# Antibody Fv variants against the exodeoxyribonuclease 7 small subunit

The target was the exodeoxyribonuclease 7 small subunit from Chloroflexota.

Target sequence: MTQTNERSPGEEYETLYSRLQQIVEQLETGDLPLALALALYEEGVATAEACQRLLDHAALRVRTLMDGGDQSLAMTETDE

Starting Fv, numbered sequentially along each chain: VH: EVQLVQSGAEVKKPGSSVKVSCKASGGTPPVYLYSWVRQAPGQGLEWMGGIITGTGTINYAQKFQGRVTITADESTSTAYMELSSLRSEDTAVYYCARLDIVKMGSPSWGQGTLVTVSS VL: NFMLTQPHSVSESPGKTVTISCTRSSGKIGRQSLYWYQQRPGSAPTTVIYRFDKRPSGVPDRFSGSIDSSSNSASLTISGLKTEDEADYYCQSSDDEDIALVFGGGTKLTVL

Predicted complex (target, then binder):
Amino acid sequence: MTQTNERSPGEEYETLYSRLQQIVEQLETGDLPLALALALYEEGVATAEACQRLLDHAALRVRTLMDGGDQSLAMTETDE
Amino acid sequence: EVQLVQSGAEVKKPGSSVKVSCKASGGTPPVYLYSWVRQAPGQGLEWMGGIITGTGTINYAQKFQGRVTITADESTSTAYMELSSLRSEDTAVYYCARLDIVKMGSPSWGQGTLVTVSS
Amino acid sequence: NFMLTQPHSVSESPGKTVTISCTRSSGKIGRQSLYWYQQRPGSAPTTVIYRFDKRPSGVPDRFSGSIDSSSNSASLTISGLKTEDEADYYCQSSDDEDIALVFGGGTKLTVL
Repeated sequence: MTQTNERSPGEEYETLYSRLQQIVEQLETGDLPLALALALYEEGVATAEACQRLLDHAALRVRTLMDGGDQSLAMTETDE
Repeated sequence: EVQLVQSGAEVKKPGSSVKVSCKASGGTPPVYLYSWVRQAPGQGLEWMGGIITGTGTINYAQKFQGRVTITADESTSTAYMELSSLRSEDTAVYYCARLDIVKMGSPSWGQGTLVTVSS
Repeated sequence: NFMLTQPHSVSESPGKTVTISCTRSSGKIGRQSLYWYQQRPGSAPTTVIYRFDKRPSGVPDRFSGSIDSSSNSASLTISGLKTEDEADYYCQSSDDEDIALVFGGGTKLTVL
């Protein structure tokens, strides 16, 4: 059983998203040599993919909760 | 702020090689540009080459092509510059500089390493 | 594949303002980031301006950077000059395609 000091998935997502925003900002500024811009672009792609993996895992967990009888979804619209 | 700590001064004979290290304090490994810059006594700053960590992209100044090798070890946050076939005119202070290209803040400079080439 | 040209020296009295120029020989001055470094005798360079006009934390606001497209040059301006500002100053930029850095020849600032 692995126990880590790592941030929660939500905190990890926010960190990656913030990093992605910084990368986009630097690319949009346009004051970088092509070699630096390419390195930033590659880092941006990797960061976006990591963000997407976290979102995919979160979506799967939500579907699992809904399929396993997620009671909050089954009850919400009838109480109004 | 990050600190760059370079290896100590060296005295070398002509024809030999020197390898200077540049260790960054406390970094998680983002994408950095490490540049090596030297300064001969009484002279200006002269770019020797650089490496982008992460991609491993390397470029050397034409003057040093064939004599300089720049590497980085991301696990120890350390960049290296090796200069071969040393001559007396290679006597200089060798600096490393590092730029975090995701944040694009102020570059950091190491304290410099004096390399003296004499017989 | 370009040069950055700086005056060899400038001097001015305490309390006055000095401007150090940095002229790019080819390509537009504003296309690639430009930096200014201060180097006191016996010390490593330190950054006083990055990305044309930005000051690192701890650099006083009397240091400012600017560019002028018509002369294809950048300028470092130091107002309220202090004796501790006496140093060599270098501008630095890069070419459009690679990670090659180009430094100006340096300017010795003397505070009389």

All structures and binding effects here are model predictions, and experiments might show something different.

## Trial 1: VH V102I + VL F52L + VL D96L + VL D98Y

With VH V102I + VL F52L + VL D96L + VL D98Y, predicted affinity fell, so the starting design remained the current lead. VH Val102 in CDR-H3 had rested against target Arg19, Ile23 and Leu40, and VL Asp96 had shared a backbone hydrogen bond with target Leu34. VL Phe52 and VL Asp98 had only grazed the target. The variant could not be placed reliably, leaving the cause unresolved.

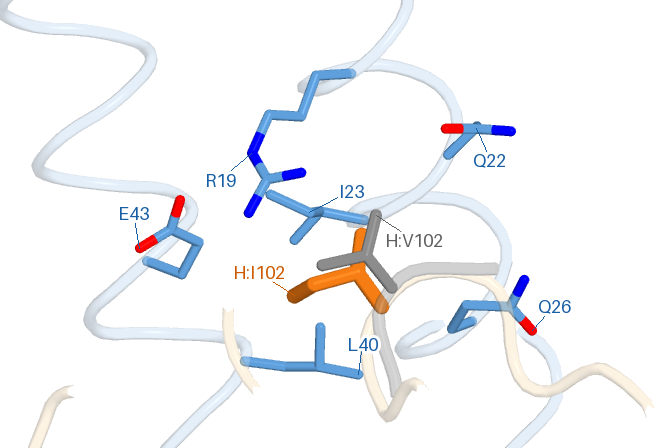
VH V102I laid onto the earlier pose, with the old side chain gray, the new one orange, and target Arg19, Gln22, Ile23, Gln26, Leu40 and Glu43 blue. The close-ups each come from a single predicted structure, whose polar contacts are dashed; only those that persist from model to model count as bonds in the text.

## Trial 2: VH P30G

According to the model, VH P30G likely had little effect on binding, and it was not kept. Proline and glycine at this CDR-H1 position both just brushed target Arg19, so removing the ring apparently cost little.

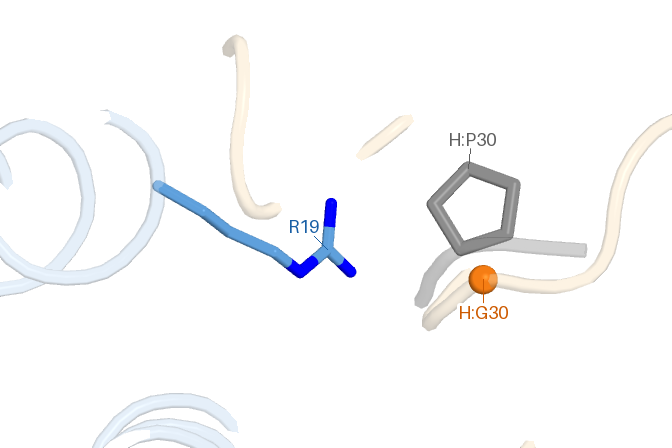
VH P30G beside target Arg19.

## Trial 3: VH V102I

The VH V102I variant's affinity was estimated to be close to that of the current lead, which stayed in place. Isoleucine preserved valine's packing and its backbone hydrogen bond to target Gln26. It also reached target Gln22, while VH Ile52 picked up target Ala35, but the extra contact brought no clear benefit.

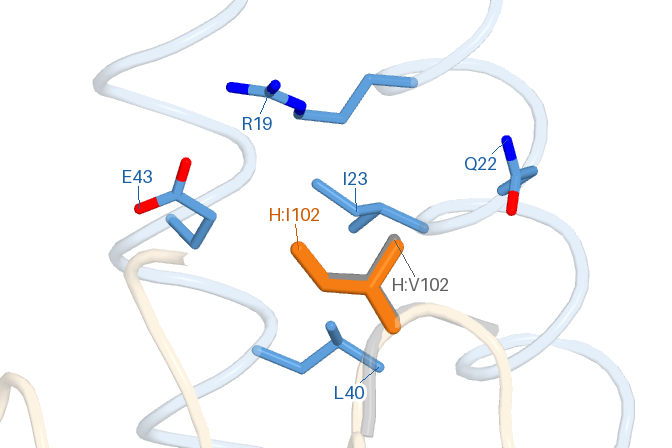
VH V102I among target Arg19, Gln22, Ile23, Leu40 and Glu43.

## Trial 4: VH V31L

The VH V31L variant was predicted to bind more tightly than the current lead, and took its place. Valine at this CDR-H1 position had packed only against target Glu43, whereas leucine also reached target Ala39 and Leu40. The longer side chain probably helped by covering more of the helix's nonpolar surface. Elsewhere, VH Val102 gained contact with target Gln22, and VH Leu33 lost its packing against target Leu36.

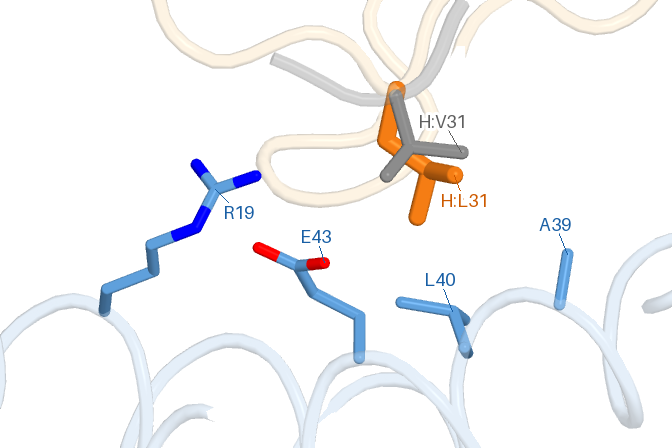
VH V31L with target Arg19, Ala39, Leu40 and Glu43.

## Trial 5: VH I52T + VH I101M + VL S33Q + VL S94G

The combination VH I52T + VH I101M + VL S33Q + VL S94G sharply reduced predicted affinity and was dropped. VH Ile52 had covered target Leu36 and Ala39, and VH Ile101 target Leu36 and Leu40. VL Ser33 had hydrogen-bonded to target Asp31, while VL Ser94 was peripheral. Disturbing both the hydrophobic patch and the polar contacts could explain the loss, but no dependable pose emerged to check this.

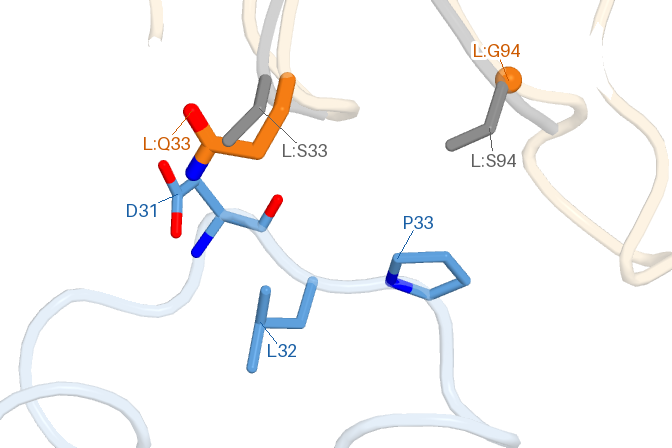
VL S33Q + VL S94G laid onto the earlier pose, near target Asp31, Leu32 and Pro33.

## Trial 6: VL R31H

With VL R31H, affinity was expected to stay about the same, and the current lead was retained. Arginine at this CDR-L1 position had skimmed target Gly30 and Asp31. Histidine added only a glancing contact with target Leu32, suggesting that neither side chain contributed much.

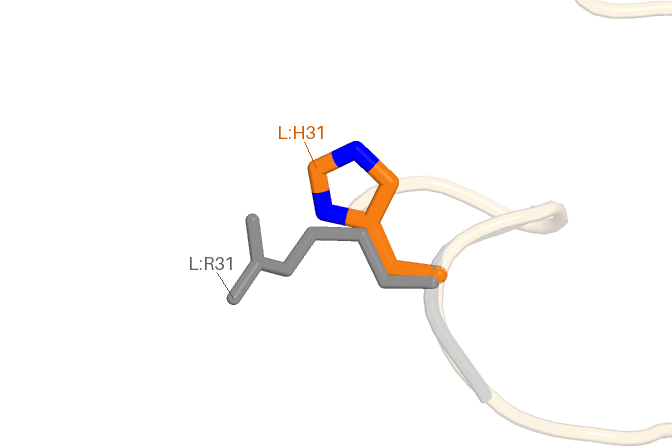
VL R31H, with no target residue near enough to be drawn.

## Trial 7: VH I52F + VH M104S + VL S94W + VL D98W

From what the model said, VH I52F + VH M104S + VL S94W + VL D98W likely weakened binding greatly, and the set was discarded. It shortened VH Met104, which had lain against target Gln26 and Leu32. It also put bulky rings at VH 52, next to target Leu36, and at two CDR-L3 positions near target Pro33. Lost packing and crowding were both plausible, though without a trustworthy pose neither could be established.

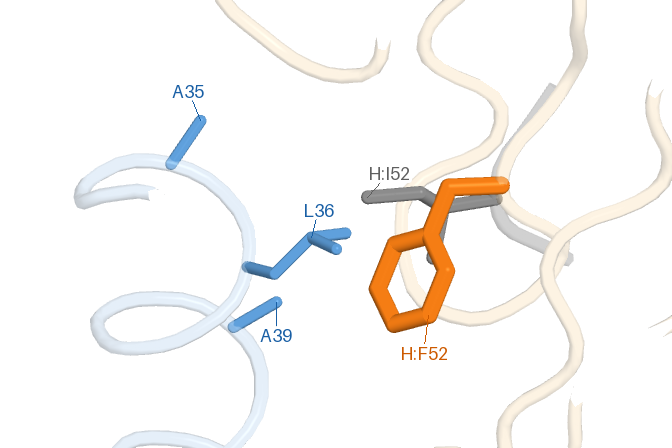
VH I52F with target Ala35, Leu36 and Ala39.

## Trial 8: VH V102I

Now tested alongside VH Leu31, VH V102I again gave an estimated affinity close to that of the current lead and was not adopted. Both residues contacted target Arg19, Gln22 and Ile23 and made the backbone hydrogen bond to target Gln26. The site seemed to accept either β-branched side chain.

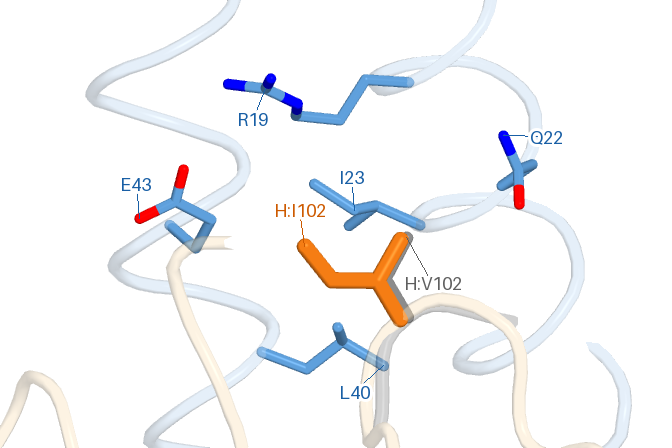
VH V102I surrounded by target Arg19, Gln22, Ile23, Leu40 and Glu43.

## Trial 9: VL S33R

The VL S33R variant was expected to bind more strongly and became the current lead. Serine in CDR-L1 had hydrogen-bonded to the backbone and side chain of target Asp31. Arginine instead formed a salt bridge with that aspartate and lay along the target loop from Asp31 to Pro33.

Its neighbors adjusted too. VL Arg31 and VL Gln32 gained backbone hydrogen bonds to target Asp31, and VL Gln32 traded target Pro33 for Thr29. Together, these changes apparently outweighed the lost packing of VH Ile52 against target Leu36 and VH Met104 against target Leu32.

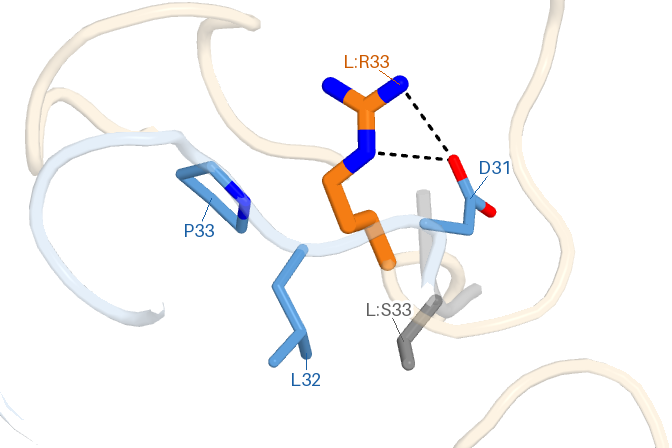
VL S33R beside target Asp31, Leu32 and Pro33.

## Trial 10: VH P30G + VH V102I + VH S106A + VL R33S

The replacements VH P30G + VH V102I + VH S106A + VL R33S lowered computed affinity and were not carried forward. VH Pro30 had by now acquired a backbone hydrogen bond to target Arg19, which glycine lost. VL Ser33 restored the earlier contacts around target Asp31 at the expense of the arginine's network. VH Ile102 matched valine's contacts, and VH 106 had no persistent contact either way. The changes at VH 30 and VL 33 were thus the likelier causes, though neither was isolated here.

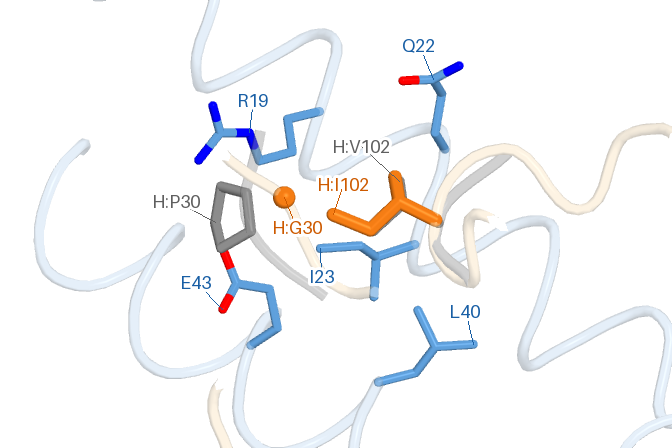
VH V102I + VH P30G with target Arg19, Gln22, Ile23, Leu40 and Glu43.

## Trial 11: VL E97I

With VL E97I, modelled affinity hardly moved, so glutamate stayed. This CDR-L3 residue had bonded backbone to backbone with target Ala35, and isoleucine kept that bond while adding one to target Leu34. Reliance on the main chain may explain why such different side chains fared alike.

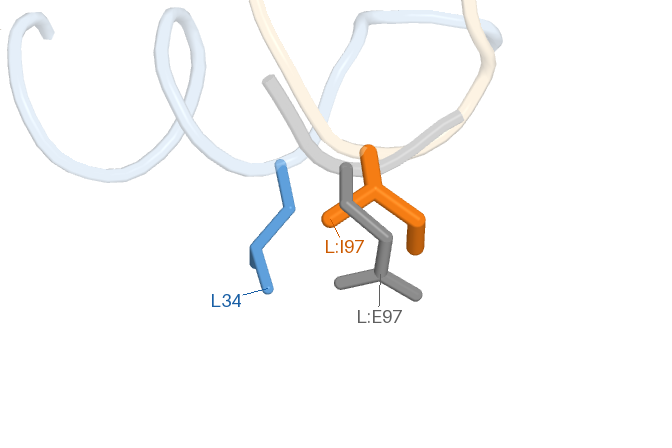
VL E97I next to target Leu34.

## Trial 12: VH P29W

The model suggested that VH P29W left binding essentially unchanged, and the current lead stood. Proline in CDR-H1 had scarcely reached target Arg19, whereas tryptophan packed against both target Leu16 and Arg19. The contacts did not explain why this larger footprint brought no gain.

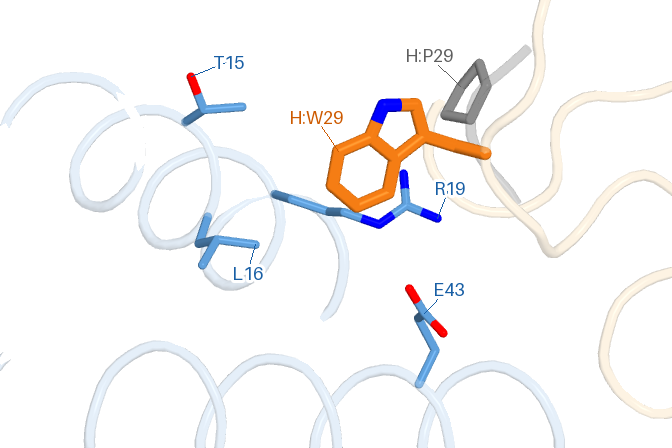
VH P29W with target Thr15, Leu16, Arg19 and Glu43.

## Trial 13: VH P30G + VH G54K + VL R33S + VL D98T

The affinity of VH P30G + VH G54K + VL R33S + VL D98T was estimated to be higher, making this variant the current lead. VH Gly54 in CDR-H2 had made no lasting contact. Lysine packed against target Glu43 and formed a salt bridge with it, despite lying near the positive charge of target Arg19.

VH Gly30 gave up the bond to target Arg19, VL Ser33 returned to its hydrogen bonds with target Asp31, and VL Thr98 remained marginal. VH Ile52 and VH Met104 regained target Leu36 and Leu32, respectively. Because VH P30G and VL R33S had also appeared in the losing set of trial 10, the lysine was the most plausible source of improvement, but removing the charge at VL 98 could have contributed.

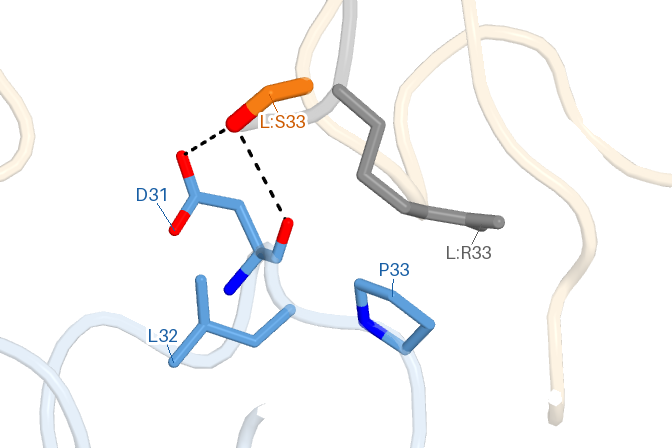
VL R33S beside target Asp31, Leu32 and Pro33.

## Trial 14: VH L33K + VH I52Y + VH I101L + VL S33D

The VH L33K + VH I52Y + VH I101L + VL S33D variant was predicted to bind far less tightly than the current lead and was set aside. All three original VH residues had converged on target Leu36, where a charged lysine or bulky tyrosine might fit poorly. Aspartate at VL 33 might also repel target Asp31. These remained inferences, since the model found no convincing placement.

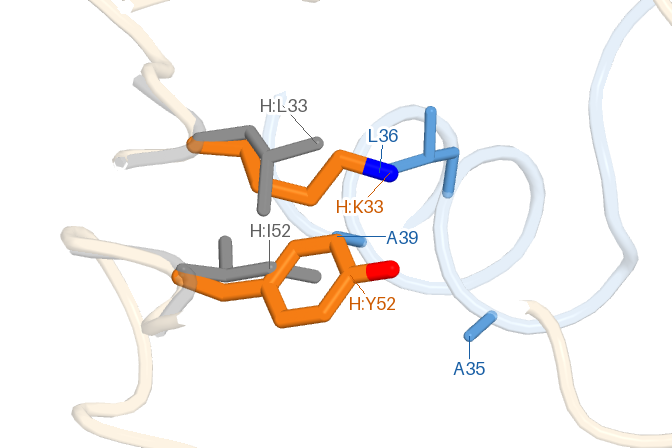
VH I52Y + VH L33K laid onto the earlier pose, with target Ala35, Leu36 and Ala39.

## Trial 15: VL I99Y

The VL I99Y replacement reduced predicted affinity and was not kept. Both residues at this CDR-L3 position packed against target Leu36, and VL Glu97 even gained a backbone hydrogen bond to target Leu34. The contacts therefore did not account for the loss, although a flat ring may fit this spot less well than isoleucine.

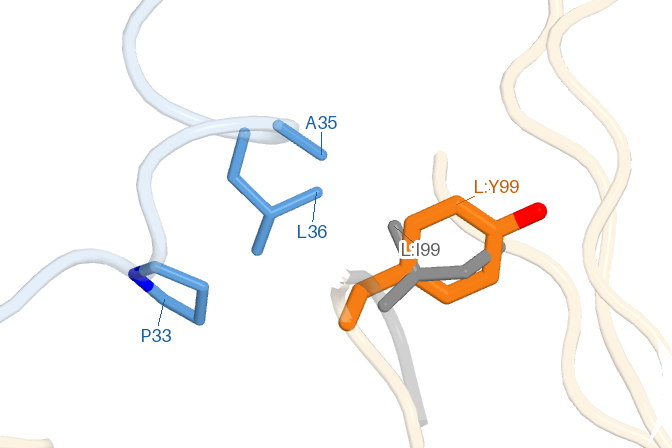
VL I99Y with target Pro33, Ala35 and Leu36.

## The design with VH P30G + VH V31L + VH G54K + VL D98T

The best design overall came from trial 13. Its predicted binding was far better than that of the start, and its interface was modelled with moderate confidence.

Final sequence: VH: EVQLVQSGAEVKKPGSSVKVSCKASGGTPGLYLYSWVRQAPGQGLEWMGGIITKTGTINYAQKFQGRVTITADESTSTAYMELSSLRSEDTAVYYCARLDIVKMGSPSWGQGTLVTVSS VL: NFMLTQPHSVSESPGKTVTISCTRSSGKIGRQSLYWYQQRPGSAPTTVIYRFDKRPSGVPDRFSGSIDSSSNSASLTISGLKTEDEADYYCQSSDDETIALVFGGGTKLTVL

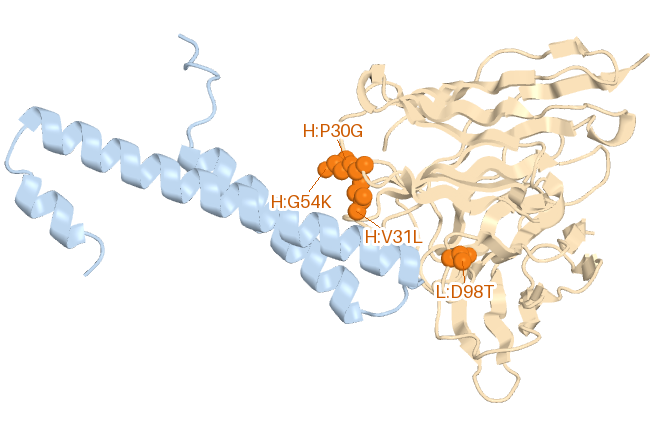
The whole final complex, with the target pale blue, the binder pale orange and the side chains that differ from the start as orange spheres.

The predictions favored aliphatic side chains around target Leu36, Ala39 and Leu40, supplied by VH Leu31, VH Leu33, VH Ile52, VH Ile101 and VL Ile99. Lysine at VH 54 probably complemented these by pairing with target Glu43. In CDR-H3, valine or isoleucine suited VH 102 against target Ile23, while the loop's backbone and VH Met104 engaged target Gln26.

Target Asp31 took polar or positive partners, namely VL Arg51 and either serine or arginine at VL 33. Arginine did better as a single replacement, although the best design carried serine. VL 96 and VL 97 held target Leu34 and Ala35 through backbone bonds.

Extra contact at the rim offered little by itself. The predictions argued against tyrosine at VL 99 and, on the weaker evidence of combined replacements, against charged, polar or aromatic residues around target Leu36, a shortened VH 104, or an acid facing target Asp31.